# Mutating an antibody Fv against a helix-turn-helix protein

The target is a helix-turn-helix domain-containing protein from Bacteroidota, possibly just one domain of it. The site spans several helices and their connecting loops, mixing aromatic, polar and charged side chains.

Target sequence: MNHLNRAVKEATGKPTTVHIAERIIGEAKALLHHTSWSTAEIAYSLGFEYPTYFNNFFKKHTGTTPLAFRKAT

Starting antibody Fv: VH: EVQLVESGGGLVQPGGSLRLSCAASGYTFTERIQHWVRQAPGKGLEWVGMINPRNGETRFNPNFKDRFTISADTSKNTAYLQMNSLRAEDTAVYYCATSEEDYYYFQYWGQGTLVTVSS VL: DIQMTQSPSSLSASVGDRVTITCKSSQSLVSPYSDDNNLAWYQQKPGKAPKLLIYWADTLESGVPSRFSGSGSGTDFTLTISSLQPEDFATYYCQQYLEYPLTFGQGTKVEIK

Predicted starting complex, target first:
Amino acid sequence: MNHLNRAVKEATGKPTTVHIAERIIGEAKALLHHTSWSTAEIAYSLGFEYPTYFNNFFKKHTGTTPLAFRKAT
Amino acid sequence: EVQLVESGGGLVQPGGSLRLSCAASGYTFTERIQHWVRQAPGKGLEWVGMINPRNGETRFNPNFKDRFTISADTSKNTAYLQMNSLRAEDTAVYYCATSEEDYYYFQYWGQGTLVTVSS
Amino acid sequence: DIQMTQSPSSLSASVGDRVTITCKSSQSLVSPYSDDNNLAWYQQKPGKAPKLLIYWADTLESGVPSRFSGSGSGTDFTLTISSLQPEDFATYYCQQYLEYPLTFGQGTKVEIK
Repeated sequence: MNHLNRAVKEATGKPTTVHIAERIIGEAKALLHHTSWSTAEIAYSLGFEYPTYFNNFFKKHTGTTPLAFRKAT
Repeated sequence: EVQLVESGGGLVQPGGSLRLSCAASGYTFTERIQHWVRQAPGKGLEWVGMINPRNGETRFNPNFKDRFTISADTSKNTAYLQMNSLRAEDTAVYYCATSEEDYYYFQYWGQGTLVTVSS
Repeated sequence: DIQMTQSPSSLSASVGDRVTITCKSSQSLVSPYSDDNNLAWYQQKPGKAPKLLIYWADTLESGVPSRFSGSGSGTDFTLTISSLQPEDFATYYCQQYLEYPLTFGQGTKVEIK
């Protein structure tokens, strides 16, 4: 899980790591759309140690919380 | 008009067990996380743990994991705190509170129910 | 675990005073993945449940008077009451929601002088 956390950290600040963040966000959006998993379950499946880390990451990169995204789609 | 109503508090002997209930209304029960927070007389707030009623997932403050369990019954819109092996230091008002699934700050709280552990 | 330390433990103040309460966390409440501070403030009156005042360190909950404000970032946070009112005599708690277990400061009691 440290790999994902490090990759997500790097993605917040550099163009080459943007592709990693875009892939994680894409998978998160697919899980939010195609499953009824809680945001905690999605976070763990994506390698986040704490649900709040995923929720913060998702909000920063999409402008909306995971729950709000799911309700809008 | 969100309401949370705790019940089941009372006097219990050390080593005993007690089950608290938190009846929820005014929102869709499965869309929010249920938390238990306690406060010993004259002391601060301590998070006990939580349950997501949608899937039954729980998390606990490590201080309680071996003695306390949390469950929910979605047909009754009710969360439960089962407390076992009670000690005098477990004497407290027990609150239920809710948060969004995304972030764990508590907009809504019940009135609390008092648990007294003494001989 | 993230420890939350408030100061002072108690204070005495008069109606109209500016009151400042601090909260310090043992680690940053900004996750590696955002700029948001995962900190809330609560007010509690005797015999009552806590009431949410502020979340995200500085966002005022709906219905909370504008004399309350939050500030700070990282590990150091402040709750300010710009002009203390009679109904503000209470105990105030900070709470982090970044990591499990969720933890509260020990509280700051604001008393009438």

HC and LC mark the binder's heavy and light chains, each numbered sequentially rather than by an antibody scheme. All structures and outcomes here are computed rather than measured, so read every effect on binding as a prediction. Each candidate is made from, and compared with, the best design so far, called the working design.

## LC serine 34 to isoleucine

The binding prediction for this mutation is a loss. LC Ser34, in CDR-L1, rests against target Asn56. With isoleucine, the complex cannot be modeled reliably, so there are no new contacts to inspect. A larger, branched side chain may fit poorly here. Serine stays.

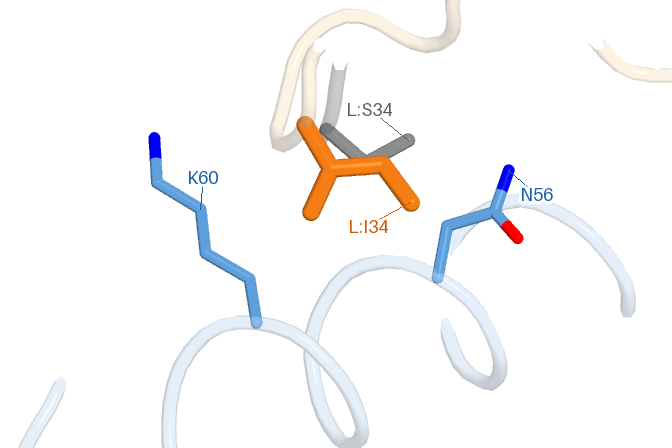
LC serine 34 to isoleucine, with the old side chain gray, the new one orange, and target Asn56 and Lys60 blue. These views use one predicted model apiece and draw its polar contacts as dashes; only those that persist from model to model count as bonds in the text.

## HC asparagine 55 to aspartate and HC tyrosine 103 to phenylalanine

Together, these mutations leave predicted binding about level. In CDR-H2, Asp55 trades a hydrogen bond to target Glu41 for one to target Ser38, and puts its negative charge near that glutamate. In CDR-H3, Phe103 lacks tyrosine's hydroxyl and loses the hydrogen bonds to target Asn55 and Asn56, though it lies against both. Contacts elsewhere come and go, perhaps balancing out. Neither mutation is kept.

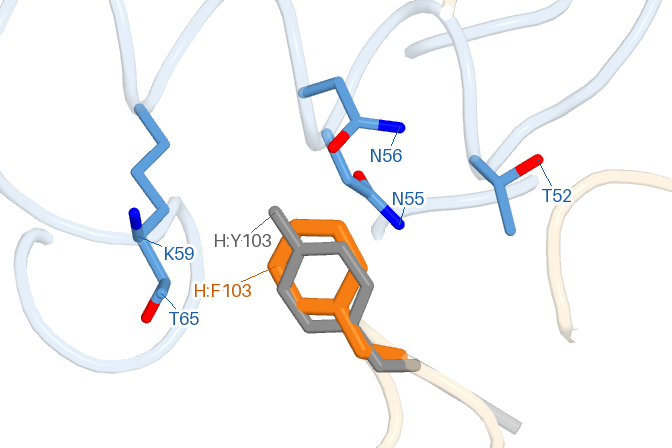
HC tyrosine 103 to phenylalanine, with target Thr52, Asn55, Asn56, Lys59 and Thr65.

## LC tyrosine 33 to tryptophan

With this mutation, the binder is expected to bind far more readily. LC Tyr33, in CDR-L1, hydrogen-bonds to target Asn5 and sits among Val8, Lys9, Phe48, Tyr53 and Phe57. Tryptophan retains target Val8, Phe48 and Phe57, reaches Ala11, Thr16 and Ile24, and hydrogen-bonds to the backbone of Ala11 and Lys14. Its larger ring probably fills this mostly hydrophobic patch better while still offering a hydrogen-bond donor. This becomes the working design.

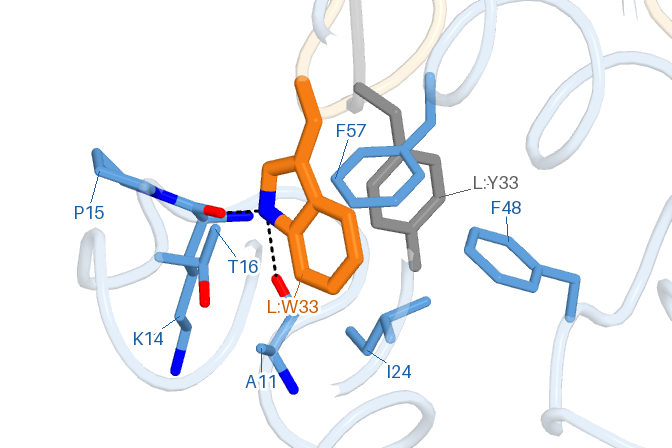
LC tyrosine 33 to tryptophan, with target Ala11, Lys14, Thr16, Ile24, Phe48 and Phe57.

## HC glutamate 57 to leucine and LC tyrosine 100 to tryptophan

The prediction for this pair is a gain in binding. HC position 57, in CDR-H2, only grazes the target before and after. LC Trp100, in CDR-L3, preserves tyrosine's packing against target Tyr50 and Pro51 and adds a hydrogen bond to Tyr44. That bond may help, as may removing a negative charge near target Glu41, but the two effects cannot be separated. Both mutations are carried forward.

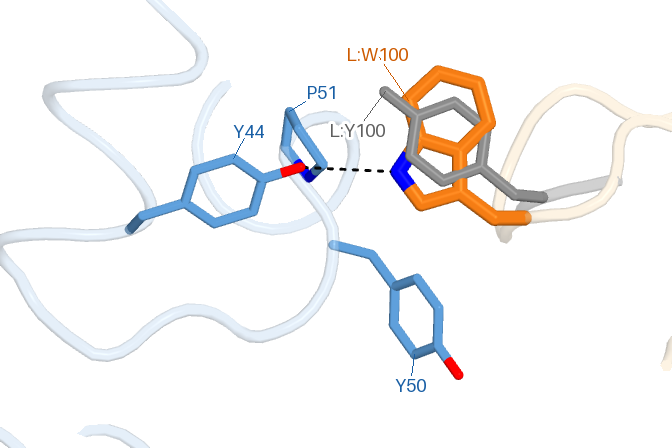
LC tyrosine 100 to tryptophan, with target Tyr44, Tyr50 and Pro51.

## LC serine 34 to arginine

Predicted binding moves sharply downward. Serine touches target Asn56, whereas the arginine candidate has no dependable bound structure. A long, positive side chain could crowd this spot or be repelled by target Lys60, although only crowding would also explain the isoleucine result. The working design is unchanged.

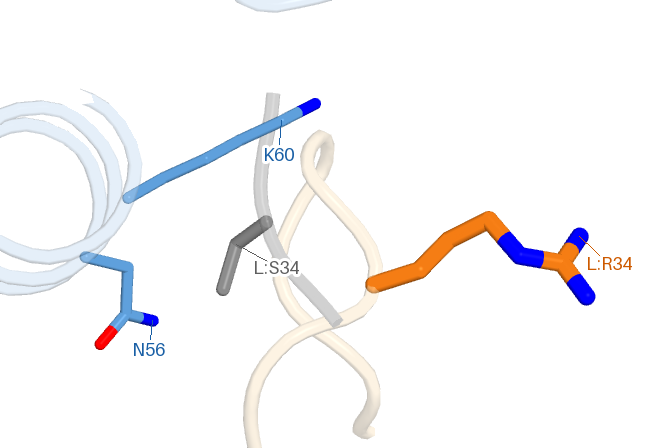
LC serine 34 to arginine, with target Asn56 and Lys60.

## HC arginine 54 to leucine

This candidate is predicted to bind less readily. HC Arg54, in CDR-H2, hydrogen-bonds to the backbone of target Ser36 and leans on Ser38, while leucine only brushes Ser36. Those contacts seem to be worth more than relief from the like charge of nearby target Arg70. Arginine is retained.

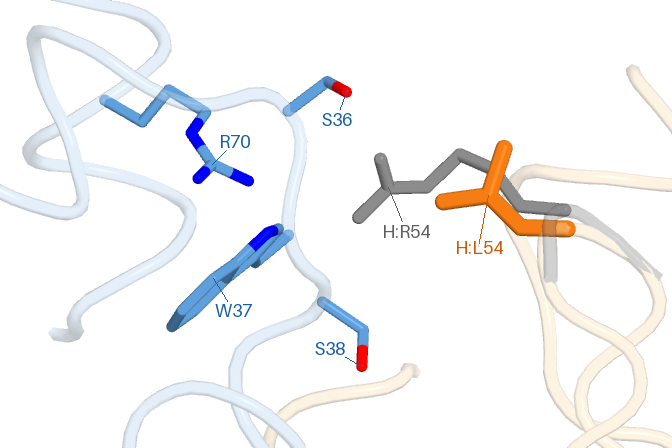
HC arginine 54 to leucine, with target Ser36, Trp37, Ser38 and Arg70.

## HC leucine 57 to isoleucine

The prediction here is essentially no change in binding. Leucine hardly reaches target Tyr44. Isoleucine settles against target Glu41, but HC Asn55 gives up its own packing there, which suggests an even trade at the edge of the interface. The working design keeps leucine.

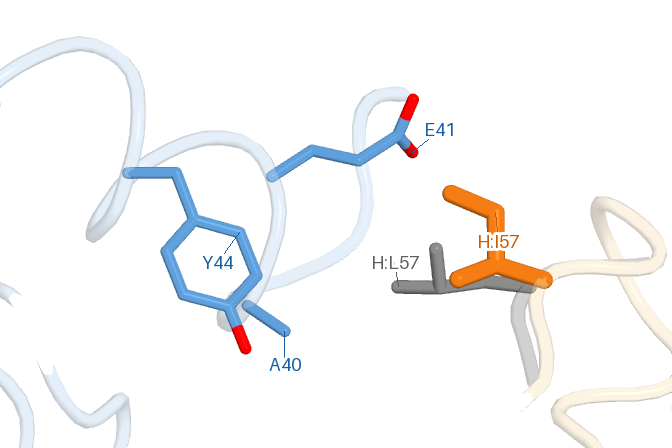
HC leucine 57 to isoleucine, with target Ala40, Glu41 and Tyr44.

## HC glutamate 101 to asparagine

Computed binding falls steeply. HC Glu101, in CDR-H3, lies against target Ser38 and forms hydrogen bonds with Thr39 that involve both residues' backbones. The asparagine candidate cannot be placed with confidence. Its shorter, neutral side chain may be unable to reach and hold the target backbone. Glutamate stays.

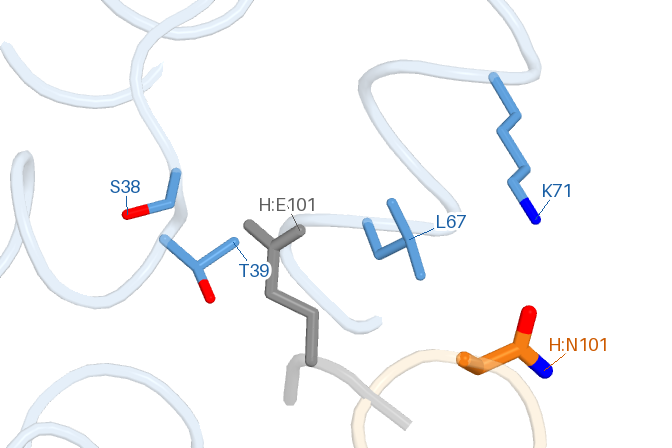
HC glutamate 101 to asparagine, overlaid on the earlier design's pose, with target Ser38, Thr39, Leu67 and Lys71.

## LC tryptophan 56 to leucine

The binder is now predicted to bind more readily. At this CDR-L2 position, either residue only skims target Lys59, so direct contacts do not explain the gain. Elsewhere, HC Asp102 gains packing against target Thr65, and LC Asn38 against target Thr52. Removing a bulky ring may let neighboring loops settle closer. Leucine joins the working design.

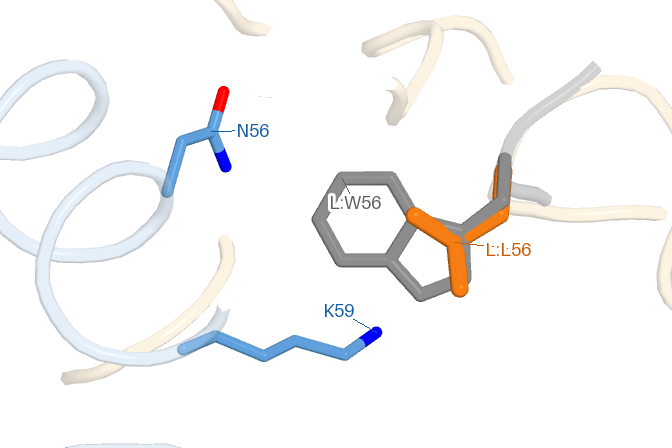
LC tryptophan 56 to leucine, with target Asn56 and Lys59.

## LC serine 31 to threonine

Binding is predicted to be much the same. In CDR-L1, threonine keeps serine's contact with target Tyr53 but touches Asn56 without the former hydrogen bond. LC Trp33 gains contacts with target Tyr53, while LC Asp35 loses a salt bridge to target Lys60. The shifts appear to cancel, and serine remains.

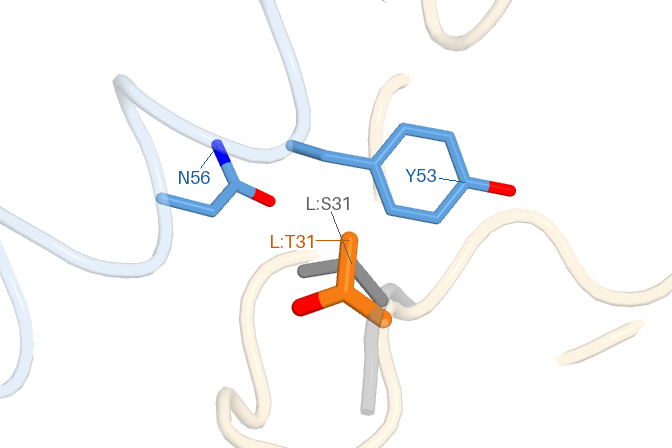
LC serine 31 to threonine, with target Tyr53 and Asn56.

## HC tyrosine 104 to aspartate

Modeled binding drops a long way. HC Tyr104, in CDR-H3, rests on target Pro51, whereas aspartate makes no lasting contact. LC Trp100 also loses its hydrogen bond to target Tyr44. Aromatic rings pair well with proline, and a small, charged replacement probably unsettles the surrounding packing. The mutation is discarded.

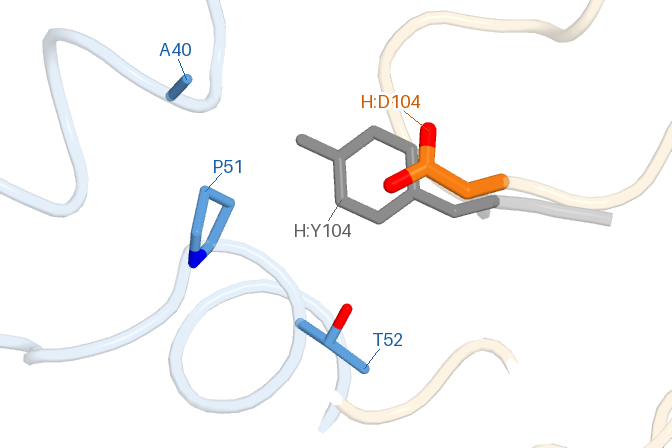
HC tyrosine 104 to aspartate, with target Ala40, Pro51 and Thr52.

## LC aspartate 36 to glycine

This candidate is expected to bind far less readily. LC Asp36 forms a salt bridge with target Lys59, and with glycine no trustworthy complex emerges. Glycine both removes the charge and frees the backbone, so a lost ion pair, a looser CDR-L1 or both could be responsible. Aspartate is kept.

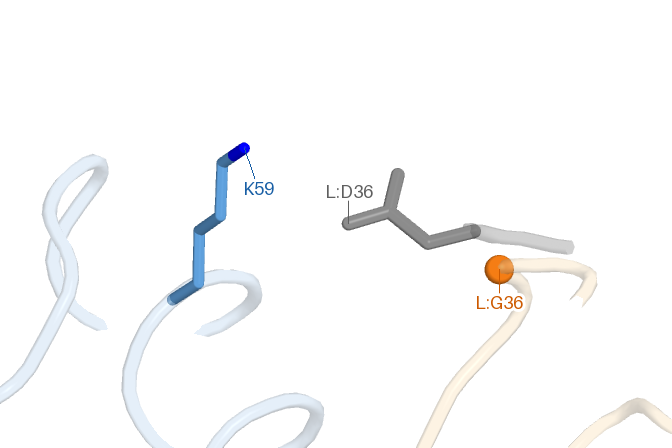
LC aspartate 36 to glycine, with target Lys59.

## HC arginine 59 to asparagine and LC serine 34 to phenylalanine

The prediction for these two mutations is a large loss of binding. HC Arg59, in CDR-H2, lies against target Tyr44 and hydrogen-bonds to it, while LC Ser34 touches target Asn56. The new arrangement is too uncertain to read. Phenylalanine may be too bulky, in line with earlier replacements of this serine, but losing arginine's reach could also matter. Neither is adopted.

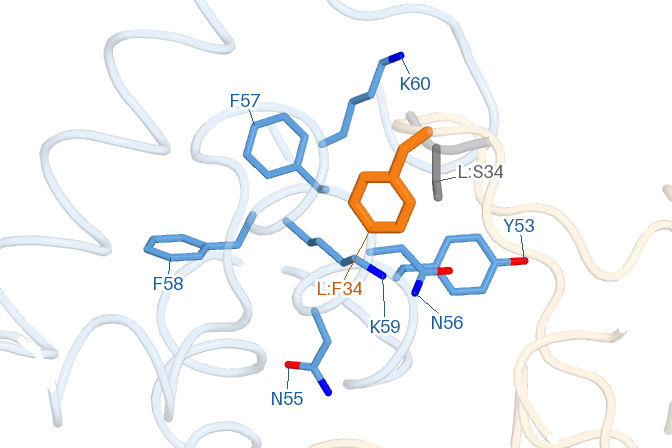
LC serine 34 to phenylalanine, overlaid on the earlier design's pose, with target Tyr53, Asn56, Phe57 and Lys60.

## LC tryptophan 100 to isoleucine

Predicted binding turns strongly downward. Tryptophan covers target Tyr50 and Pro51 and hydrogen-bonds to Tyr44, while isoleucine yields no convincing placement. Since the original tyrosine also packed here, this surface likely suits a broad aromatic ring, and hydrophobicity alone seems insufficient. Tryptophan stays.

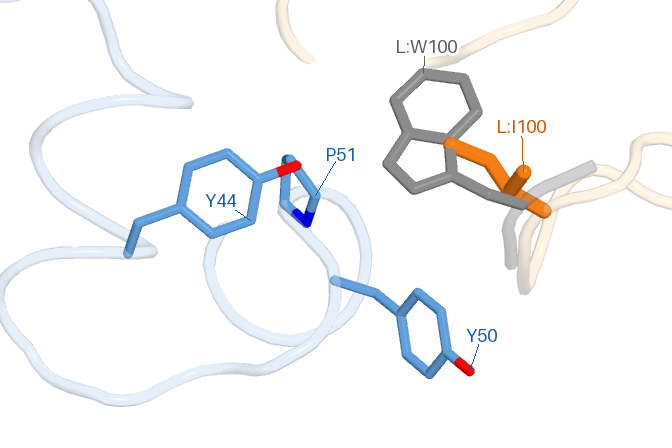
LC tryptophan 100 to isoleucine, with target Tyr44, Tyr50 and Pro51.

## HC aspartate 102 to tyrosine

The mutated binder is predicted to bind much less readily. HC Asp102, in CDR-H3, hydrogen-bonds to target Thr65 and the backbone of Leu67, and through its own backbone to target Asn55. No reliable structure results with tyrosine, whose ring probably cannot fit where a compact carboxylate accepts hydrogen bonds. The working design keeps aspartate.

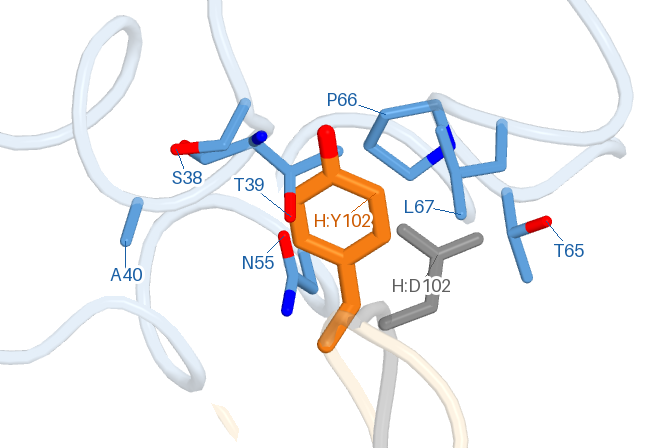
HC aspartate 102 to tyrosine, overlaid on the earlier design's pose, with target Thr39, Asn55, Thr65 and Leu67.

## LC serine 34 to threonine

The computed result is a large loss of binding. Threonine keeps a hydroxyl and adds only a methyl group to the residue touching target Asn56, yet the binding geometry becomes uncertain. Tight space or a backbone shape that favors serine could explain this, though size alone does not say why isoleucine cost less in the starting design. Serine is retained.

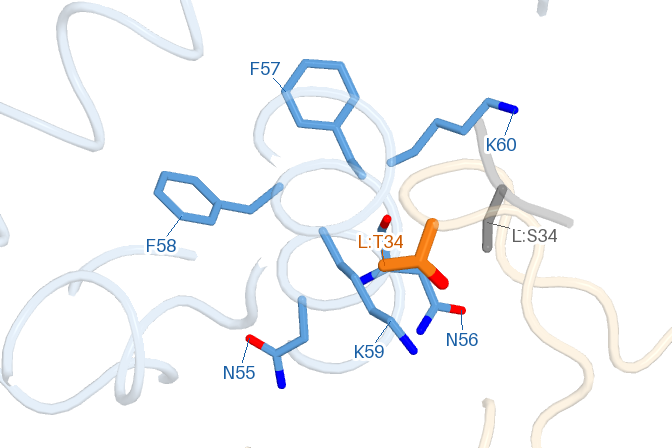
LC serine 34 to threonine, overlaid on the earlier design's pose, with target Asn56, Phe57, Lys59 and Lys60.

## HC asparagine 52 to leucine and LC tryptophan 33 to tyrosine

This pair sends predicted binding downward. HC position 52, in CDR-H2, has only a glancing contact with target Ser38 either way. The restored LC Tyr33 leaves target Ala11 and Thr16 for Val8, Lys9, Phe48 and Tyr53, still touching Phe57, and LC Ser31 loses its hydrogen bond to target Asn56. The earlier single mutation at LC position 33 points to the reversion as a likely cause, but leucine's share is unknown. Both are set aside.

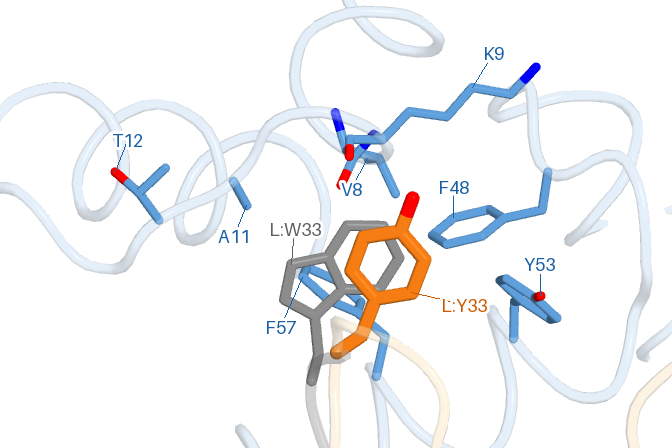
LC tryptophan 33 to tyrosine, with target Val8, Lys9, Ala11, Phe48, Tyr53 and Phe57.

## LC tyrosine 97 to arginine

With arginine, the binder is expected to bind far less readily. LC Tyr97 hydrogen-bonds through its backbone to target Thr52, and the new candidate has no well-defined position on the target. Arginine has the same backbone, so that contact alone does not explain the loss. The ring may support the shape of CDR-L3. Tyrosine stays.

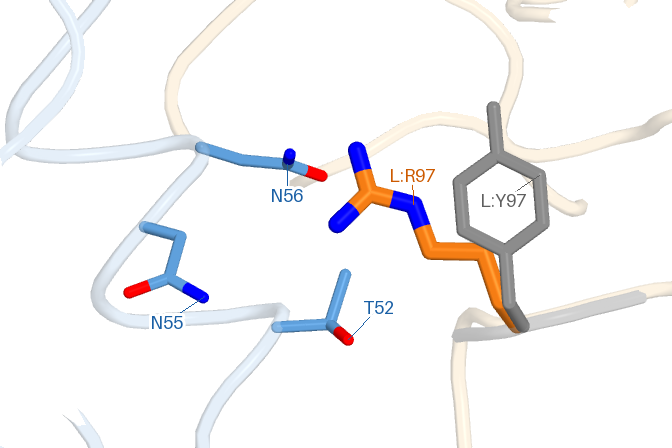
LC tyrosine 97 to arginine, overlaid on the earlier design's pose, with target Thr52, Asn55 and Asn56.

## The final design

The best design overall carries HC glutamate 57 to leucine, LC tyrosine 33 to tryptophan, LC tryptophan 56 to leucine and LC tyrosine 100 to tryptophan. It is predicted to bind far better than the starting design, and its interface is modeled with confidence.

Final sequence: VH: EVQLVESGGGLVQPGGSLRLSCAASGYTFTERIQHWVRQAPGKGLEWVGMINPRNGLTRFNPNFKDRFTISADTSKNTAYLQMNSLRAEDTAVYYCATSEEDYYYFQYWGQGTLVTVSS VL: DIQMTQSPSSLSASVGDRVTITCKSSQSLVSPWSDDNNLAWYQQKPGKAPKLLIYLADTLESGVPSRFSGSGSGTDFTLTISSLQPEDFATYYCQQYLEWPLTFGQGTKVEIK

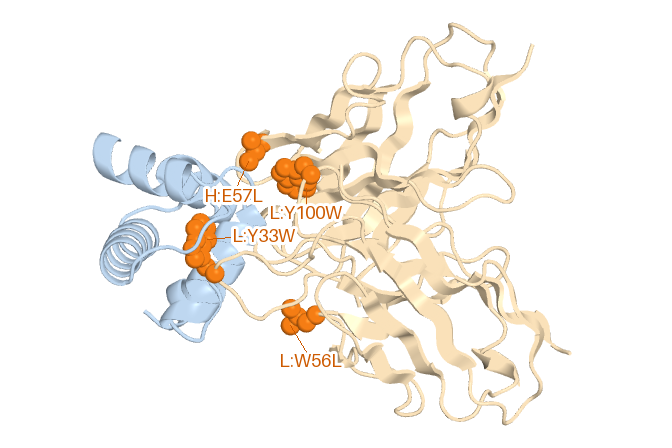
The whole final complex, with the target pale blue, the binder pale orange, and side chains that differ from the start as orange spheres.

## What this target wants from a binder

The predictions favor aromatic rings on two patches. Tryptophan at LC position 33 meets target Ala11, Thr16 and Phe57. LC Trp100 and HC Tyr104 meet target Pro51, with the tryptophan also reaching Tyr44 and Tyr50. Its advantage over tyrosine is unsettled, because it arrives together with HC Leu57.

They also favor keeping the polar anchors: HC Glu101 at target Thr39, HC Asp102 at target Thr65 and Leu67, LC Asp36 opposite target Lys59, and HC Arg54 at target Ser36. At the margins, leucine is preferred to tryptophan at LC position 56, while HC position 57 accepts leucine or isoleucine and LC position 31 serine or threonine.

The predictions argue against enlarging LC Ser34, even by a methyl group, and against replacing those anchors. They likewise disfavor trading the ring at LC position 100 for a branched aliphatic side chain, or those at HC position 104 and LC position 97 for charged ones.